The starting design is a nanobody directed at the REDY-like protein HapK. All structures and effects on binding described here come from computational prediction, with no laboratory measurement behind them.

Target sequence: MPKEIILYNLKDAVTDEEYQRYCADKKGPLIKSLPSCNDFTLVRITGSQKGEIPYAYVGIVDVTSIEDWKRDASSEPFQGFLKEWIPMVKDFHILMGSEVYGR

Starting nanobody sequence: QVQLQESGGGLVQAGGSLRLSCAASGRTSSIEAIGWFRQAPGKEREFVATVFILLDIKVYADFVKGRFTLSRDNAKNMVYLQMNSLKPEDTAVYYCGANGPGGNLLSAEEYDYWGQGTQVTVSS

Computed backbone of the complex, before any changes:
């Protein structure tokens, strides 16, 4: 099962409270509505063994296929999401992976 | 190093169309996004559109309103901006930029490499 993984931080002016409200109201519902989305998990990192937390957030989307995801990512609703989301975040890395072990 | 070369600008009447090209060469495997920006005299570079290379995800500025479309030719390392229904306010120098990892790809300061620009002039 392919996964899209996004690691990122918030811009300094964006609080966790504001961002998590946005995620509950906008980001979460938008991503879960996409036909290619089998599941979406968003994690706020709260601790690090090294002490430093390099990325505050991890988003994981289980996708039906890369091709299906690219189609959904070109949609007008996704465009609207990106224009809102990109200005709120920094240091993001977009990763693709395959599930090796899961439920 | 990445080298970028824009082409396709010119003079066109309002309502007309132009196709801009951005040719990328050099160490292109390190590019995460290629974006188009524009700059009118006395203004800062304004975001137009960008494509995230890995997933081919495209983002357009609100003023585009479906008039401009990004496309790519991976075999030629080309990114195109098809500009339709052009208006006099679209008159500007159009630049393509490329970035390394991360950042706000709607902001010109997040792009590491730039072409020399191509002039688009839309007459009424």
């Amino acid at each position: 099962m392919p996964k899209e993984i996004i690691l990122y931080n918030l811009k300094d002016a964006v609080t966790d409270e504001e961002y998590q409200r946005y995620c509950a109201d906008k980001k979460g519902p938008l991503i879960k509505s996409l036909p290619s989305c089998n599941d979406f998990t968003l994690v706020r990192i709260t601790g690090s063994q090294k002490g430093e937390i390099p990325y505050a957030y991890v988003g994981i989307v289980d996708v039906t296929s890369i091709e299906d995801w690219k189609r959904d990512a070109s949609s007008e609703p996704f465009q609207g999401f990106l224009k809102e989301w990109i200005p709120m975040v920094k240091d993001f890395h977009i990763l693709m992976g395959s599930e090796v072990y899961g439920r | 190093q990445v080298q970028l070369q824009e082409s396709g600008g010119g003079l066109v009447q309002a309502g007309g169309s132009l196709r801009l090209s951005c040719a990328a060469s050099g160490r292109t495997s390190s590019i995460e996004a290629i974006g188009w920006f524009r700059q009118a005299p006395g203004k800062e570079r304004e975001f137009v559109a960008t494509v995230f290379i890995l997933l081919d995800i495209k983002v357009y500025a609100d003023f585009v309103k479906g008039r401009f479309t990004l496309s790519r030719d991976n075999a030629k390392n080309m990114v195109y901006l098809q500009m339709n229904s052009l208006k006099p306010e679209d008159t500007a120098v159009y630049y393509c930029g490329a970035n390394g990892p991360g950042g706000n790809l709607l902001s010109a300061e997040e792009y590491d490499y730039w072409g020399q620009g191509t002039q688009v002039t839309v007459s009424s």

Residues are numbered sequentially along each chain, without an antibody numbering scheme. The nanobody sits mainly on its CDR2 and CDR3 loops. In CDR2, Leu54 and Leu55 rest on target strand residue Met96, and Phe52 lies against target Ile86 and Phe92. Ile57 and Val59 meet the target's helices, where the Lys58 backbone hydrogen-bonds to target Gln79. Framework residues Tyr60 and Asp62 hold target Lys83 through a backbone hydrogen bond and a salt bridge, respectively. In CDR3, Leu105 covers target Phe92, and Leu106 covers target Ile86 and Pro87.

## Design 1

Introduced into the starting design, lysine 58 to serine and glycine 102 to asparagine produce a predicted gain in binding. Ser58 in CDR2 keeps the hydrogen bond to target Gln79, which needs only backbone atoms. In CDR3, Gly102 grazes target Phe92, whereas Asn102 grazes target Lys11 and Asp91. These small differences do not explain the gain. Both mutations are carried forward as the running best.

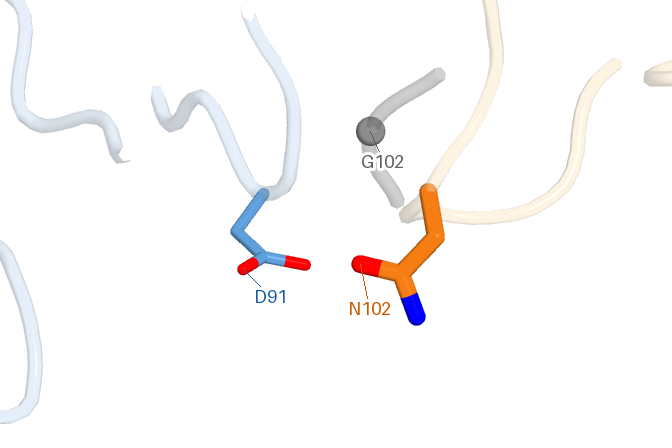
Glycine 102 to asparagine near target Asp91, with the old binder laid onto the new pose; the old side chain is gray, the new one orange and the target's residues blue. These views use one predicted model apiece and draw its polar contacts as dashes; the text counts only contacts that most of the models share.

## Design 2

Scoring phenylalanine 52 to leucine with asparagine 104 to aspartate suggests poorer predicted binding. In the running best, Phe52 lies against target Ile86, Phe92 and Ile94, and Asn104 in CDR3 rests on target Pro87. The mutations shrink a hydrophobic side chain and add a negative charge, but no reliable pose emerges to show their effects. The pair is set aside.

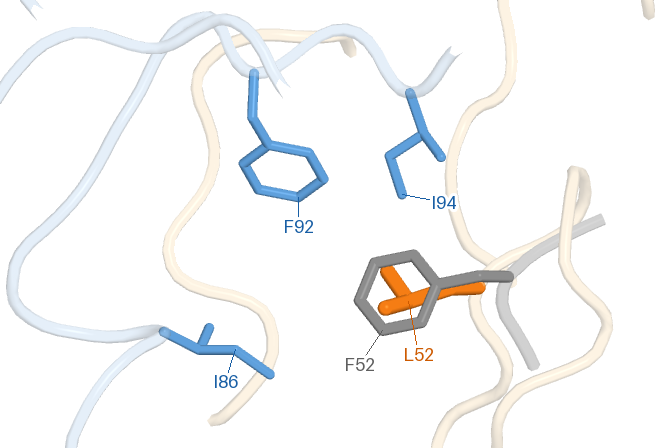
Phenylalanine 52 to leucine, with target Ile86, Phe92 and Ile94.

## Design 3

For the variant with serine 58 to tryptophan and glycine 103 to glutamate, the predicted strength of binding falls sharply. Ser58 bonds to target Gln79 through its backbone, and Gly103 in CDR3 brushes target Lys11 and Phe92. The variant has no dependable pose. Added bulk or lost glycine flexibility may be responsible, and neither mutation is kept.

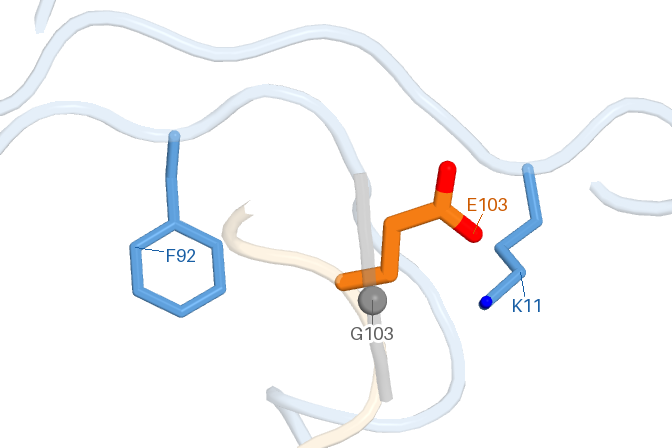
Glycine 103 to glutamate, with target Lys11 and Phe92.

## Design 4

This design combines isoleucine 57 to phenylalanine, proline 101 to serine, leucine 105 to tyrosine and leucine 106 to tyrosine. In silico, its affinity declines relative to the running best. Ile57 originally meets target Ala73, and Pro101 skims target Asp91 and Phe92. Leu105 covers target Phe92, and Leu106 covers target Lys83, Ile86 and Pro87. Aromatic rings may fit these surfaces poorly, and serine may loosen CDR3, but the new pose is unresolved. The running best stands.

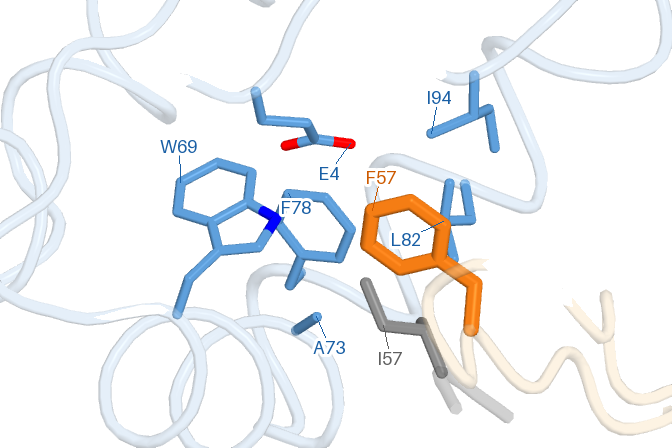
Isoleucine 57 to phenylalanine, with target Glu4, Trp69, Ala73, Phe78, Leu82 and Ile94.

## Design 5

Together, leucine 55 to histidine, glycine 103 to phenylalanine and leucine 106 to valine appear to hurt predicted binding severely. Leu55 normally lies across target strand residues Glu4, Ile94 and Met96, a largely nonpolar surface that may suit histidine less well. Valine shortens the reach toward target Ile86 and Pro87, and phenylalanine adds bulk where Gly103 approaches target Phe92. No trustworthy pose separates these possibilities, and the design is dropped.

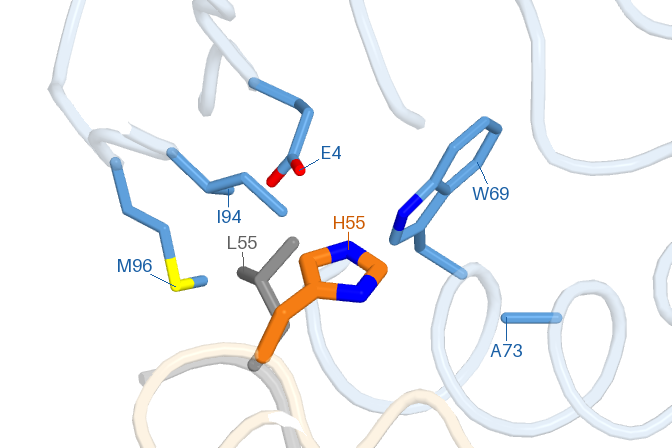
Leucine 55 to histidine, with target Glu4, Trp69, Ala73, Ile94 and Met96.

## Design 6

Introduced into the running best, leucine 55 to alanine, aspartate 56 to glutamine, serine 58 to arginine and asparagine 102 to aspartate produce a predicted loss in binding. Alanine removes most of the side chain covering target Ile94 and Met96. Glutamine neutralizes Asp56 of CDR2, which rests against target Lys70, and Asp102 puts negative charge at a position near target Asp91. Any of these could contribute, since the pose is uncertain. None of the mutations is retained.

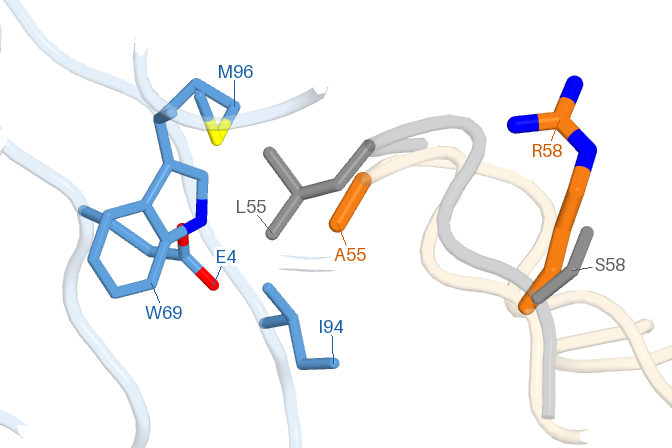
Leucine 55 to alanine and serine 58 to arginine, with target Glu4, Trp69, Ile94 and Met96.

## Design 7

Scoring glutamate 32 to arginine, asparagine 102 to glycine and asparagine 104 to aspartate points to weaker predicted binding. Residue 32 in CDR1 only grazes target Phe92 in either form, and Gly102 keeps a marginal contact with target Asp91. Asp104 trades contact with target Pro87 for packing and a salt bridge with target Lys11. Elsewhere, Val59 leaves target Lys83, and Tyr60 loses a backbone hydrogen bond to target Gln79. These losses may outweigh the new charge pair. The running best is unchanged.

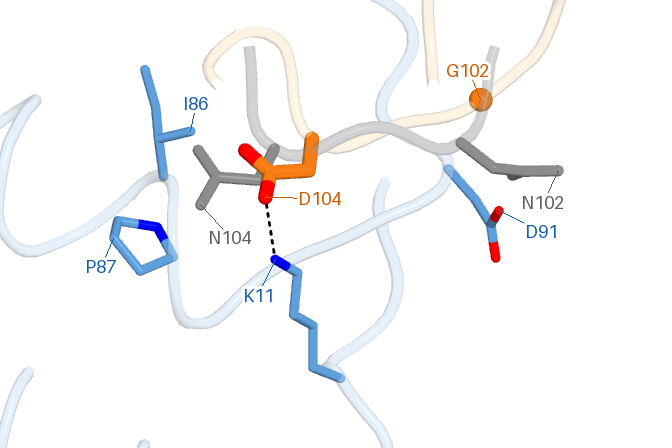
Asparagine 104 to aspartate and asparagine 102 to glycine, with target Lys11, Ile86, Pro87 and Asp91.

## Design 8

For the variant with leucine 55 to glutamine and serine 58 to glutamate, the computed strength of binding shrinks. Glutamine is near leucine in size but brings a polar amide to the position facing target Ile94 and Met96. Glu58 adds charge where the existing bond to target Gln79 uses only backbone. Lost hydrophobic packing is plausible, though no firm pose confirms it. Both mutations are discarded.

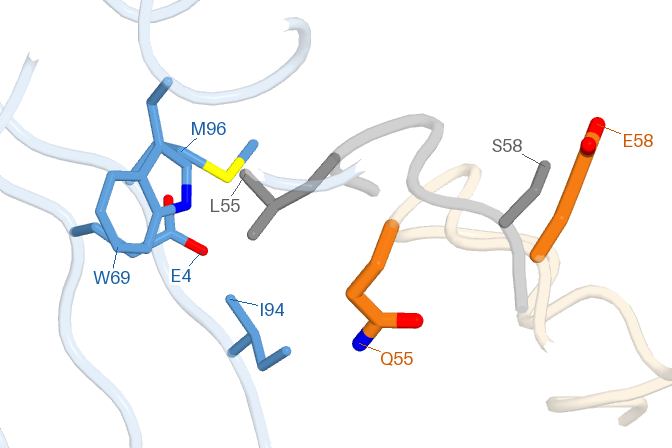
Leucine 55 to glutamine and serine 58 to glutamate, with target Glu4, Trp69, Ile94 and Met96.

## Design 9

This design carries leucine 55 to asparagine, serine 58 to threonine, glycine 103 to arginine and asparagine 104 to leucine. Its modelled affinity falls below that of the running best. Position 55 again turns polar over the target's strands, while Gly103, near target Lys11, becomes large and positive. The former contacts of Ser58 with target Gln79 and Asn104 with target Pro87 cannot be followed, because the complex is not reliably placed. Nothing is carried forward.

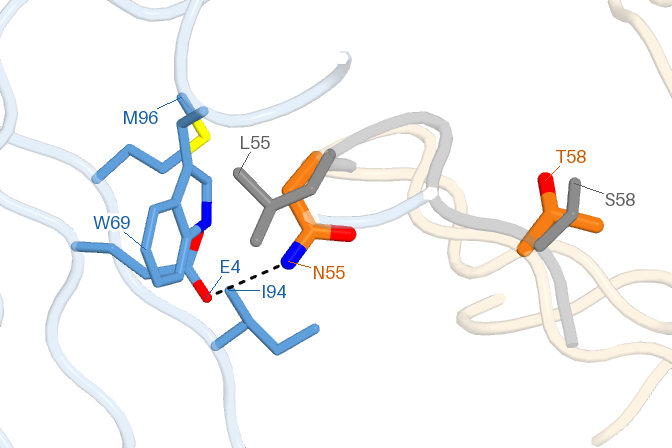
Leucine 55 to asparagine and serine 58 to threonine, with target Glu4, Trp69, Ile94 and Met96.

## Design 10

The combination of aspartate 56 to phenylalanine, isoleucine 57 to leucine and glycine 103 to histidine seems to hurt computed binding. It removes the negative charge beside target Lys70, reshapes the side chain on target Ala73 and puts a ring at a position near target Phe92. The pose is too uncertain to single out a cause, and the running best remains.

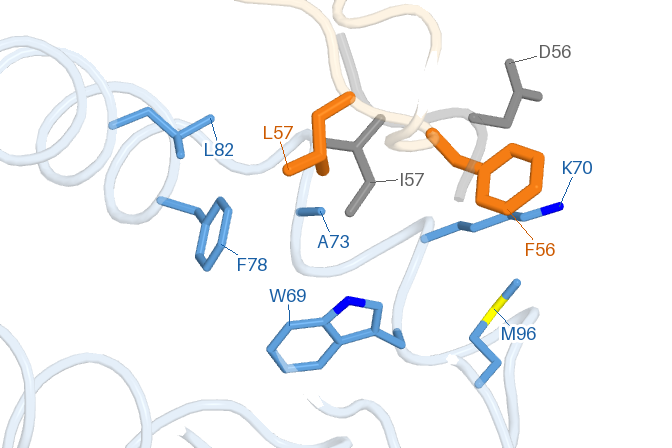
Isoleucine 57 to leucine and aspartate 56 to phenylalanine, with target Trp69, Lys70, Ala73, Phe78, Leu82 and Met96.

## Design 11

Introduced into the running best, leucine 54 to threonine, serine 58 to histidine, glycine 103 to serine and leucine 105 to isoleucine lower predicted binding. Leu54 covers target Ile94 and Met96, and Leu105 covers target Phe92. Their replacements branch closer to the backbone and may cover these surfaces less well. Without a credible pose, the changes at 58 and 103 remain equally possible causes. The design is not kept.

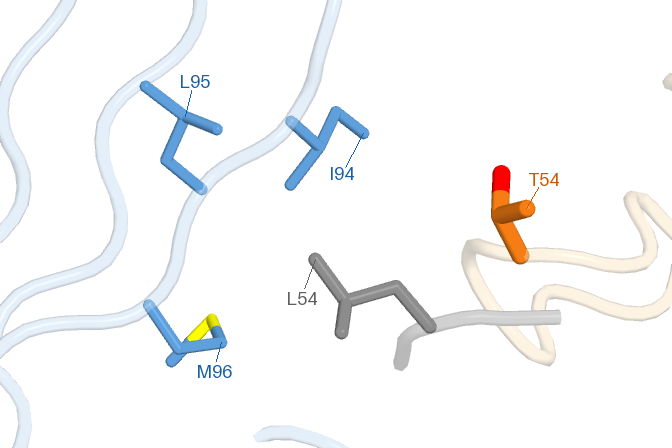
Leucine 54 to threonine, with target Ile94, Leu95 and Met96.

## Design 12

Scoring phenylalanine 52 to valine, leucine 55 to proline, isoleucine 57 to valine and serine 58 to valine suggests reduced binding in the model. The mutations trim the CDR2 side chains that meet target Ala73, Ile86, Phe92, Ile94 and Met96, and proline constrains the backbone. The loop may no longer match the surface, although its placement is unresolved. The running best holds.

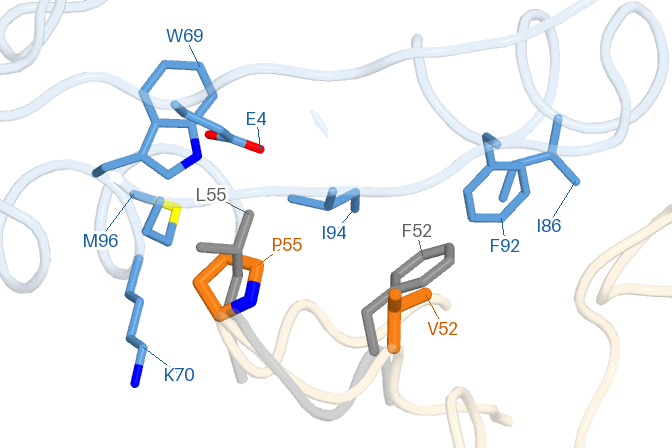
Leucine 55 to proline and phenylalanine 52 to valine, with target Glu4, Trp69, Lys70, Ile86, Phe92, Ile94 and Met96.

## Design 13

For the variant with phenylalanine 52 to leucine, serine 58 to lysine, asparagine 104 to aspartate and tyrosine 111 to tryptophan, the predicted strength of binding grows greatly. Asp104 leaves target Pro87 to form a salt bridge with target Lys11, and Gly103 gains a backbone-to-backbone hydrogen bond with target Asp91. Leu52 keeps target Phe92 but gives up Ile86 and Ile94. Val59 moves from target Leu82 and Lys83 to Ile86, while Ile57 loosens from target Ala73. Residue 58 still bonds to target Gln79, and residue 111 in CDR3 has no steady contact in either form.

Firmer polar anchoring of CDR3 may underlie the gain. However, Leu52 and Asp104 alone fare worse in design 2, so Lys58, Trp111 or both appear necessary, for reasons the contacts do not reveal. This design becomes the running best.

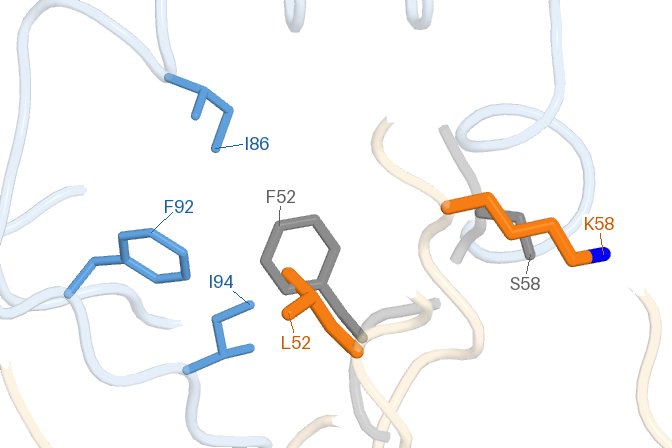
Phenylalanine 52 to leucine and serine 58 to lysine, with target Ile86, Phe92 and Ile94.

## Design 14

This design adds isoleucine 57 to phenylalanine, valine 59 to glutamate and leucine 105 to phenylalanine. In silico, its affinity drops far below that of the running best. The pose shifts: Phe57 lies against target Leu82, Lys83 and Ile86, where Ile57 made only light contacts nearby. Glu59 loses target Ile86, and Phe105 moves from target Phe92 to Ile86. Leu55 leaves target Glu4 for Gln79 and Leu82, Leu54 loses target Leu95, and Lys58 loses its hydrogen bond. Larger rings and a charge on a hydrophobic patch plausibly displace the binder. The mutations are dropped.

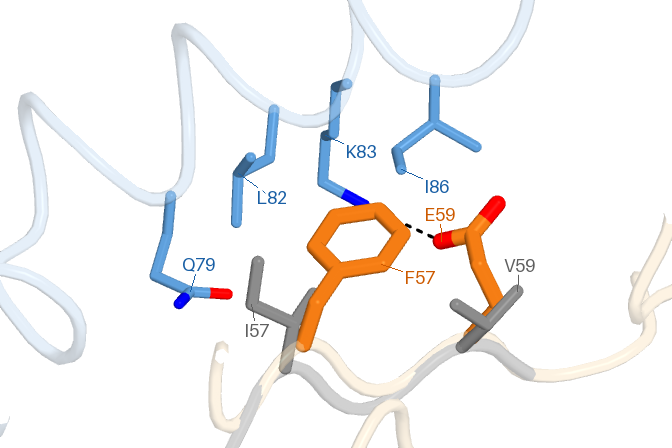
Isoleucine 57 to phenylalanine and valine 59 to glutamate, with the old binder laid onto the new pose beside target Gln79, Leu82, Lys83 and Ile86.

## Design 15

Serine 29 to aspartate with asparagine 102 to glycine appears roughly neutral for predicted binding. Residue 29 in CDR1 has no steady target contact before or after. Asn102 has none in the running best either, while Gly102 brushes target Asp91. The Gly103 hydrogen bond to target Asp91 disappears at no evident net cost, suggesting that it is not essential. The running best stays.

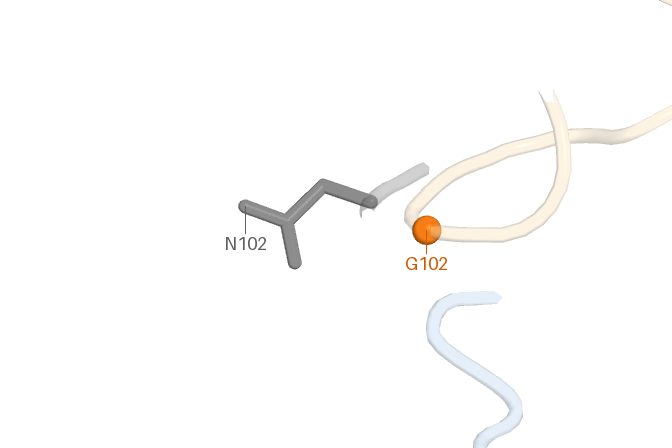
Asparagine 102 to glycine, with no target residue close enough to be drawn.

## Design 16

Introduced into the running best, asparagine 102 to glycine, serine 107 to asparagine and glutamate 110 to aspartate produce a predicted gain in binding. Gly102 again brushes target Asp91, and this time Gly103 keeps its hydrogen bond. CDR3 residues 107 and 110 make no steady target contact in either form. An indirect effect on loop shape is possible, but the contacts do not explain the gain. All three mutations are kept.

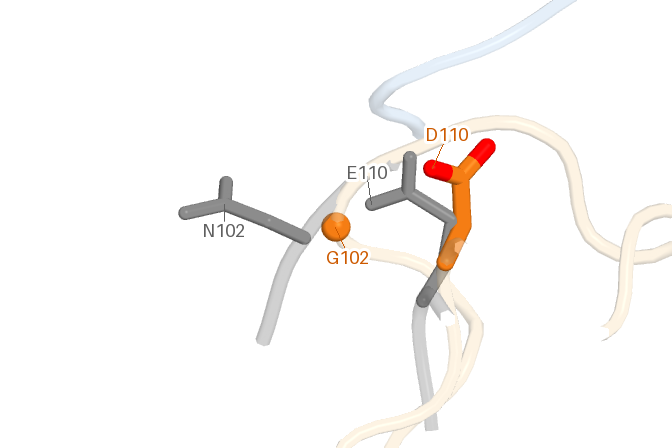
Asparagine 102 to glycine and glutamate 110 to aspartate, with no target residue close enough to be drawn.

## What the predictions favor

Design 16 is the best overall, with a confidently modelled interface and far better predicted binding than the start. It carries Leu52, Asp104, Asn107, Asp110 and Trp111, while positions 58 and 102 have returned to their starting residues.

Final nanobody sequence: QVQLQESGGGLVQAGGSLRLSCAASGRTSSIEAIGWFRQAPGKEREFVATVLILLDIKVYADFVKGRFTLSRDNAKNMVYLQMNSLKPEDTAVYYCGANGPGGDLLNAEDWDYWGQGTQVTVSS

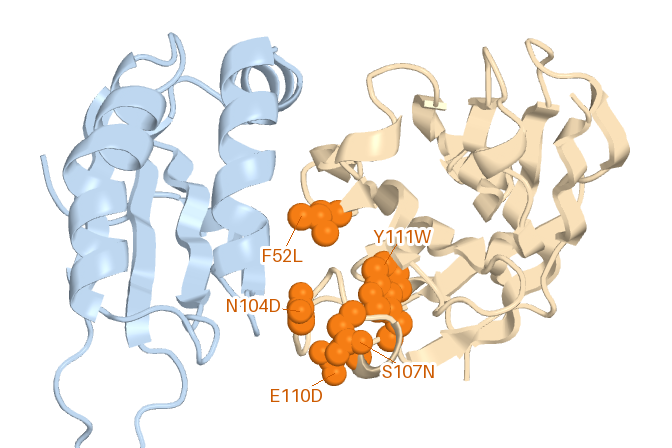
The final complex, with the target pale blue, the binder pale orange and side chains that differ from the start as orange spheres.

The predictions favor aliphatic side chains over the target's hydrophobic surface. Leu54 and Leu55 cover target Ile94 and Met96, Leu52 and Leu105 meet target Phe92, and Val59, Leu105 and Leu106 gather around target Ile86. Acidic residues pair with the target's lysines, Asp62 with Lys83 and Asp104 with Lys11, although Asp104 accompanies a gain only in a suitable background. The backbones of Lys58, Pro101 and Gly103 hydrogen-bond to target Gln79, Phe92 and Asp91, respectively.

The predictions disfavor polar or shortened replacements for Leu55, any tested side chain at Gly103, aromatic rings at 57, 105 or 106, and negative charge at 59. Each of these occurs only alongside other mutations, so the cautions are inferences from combinations.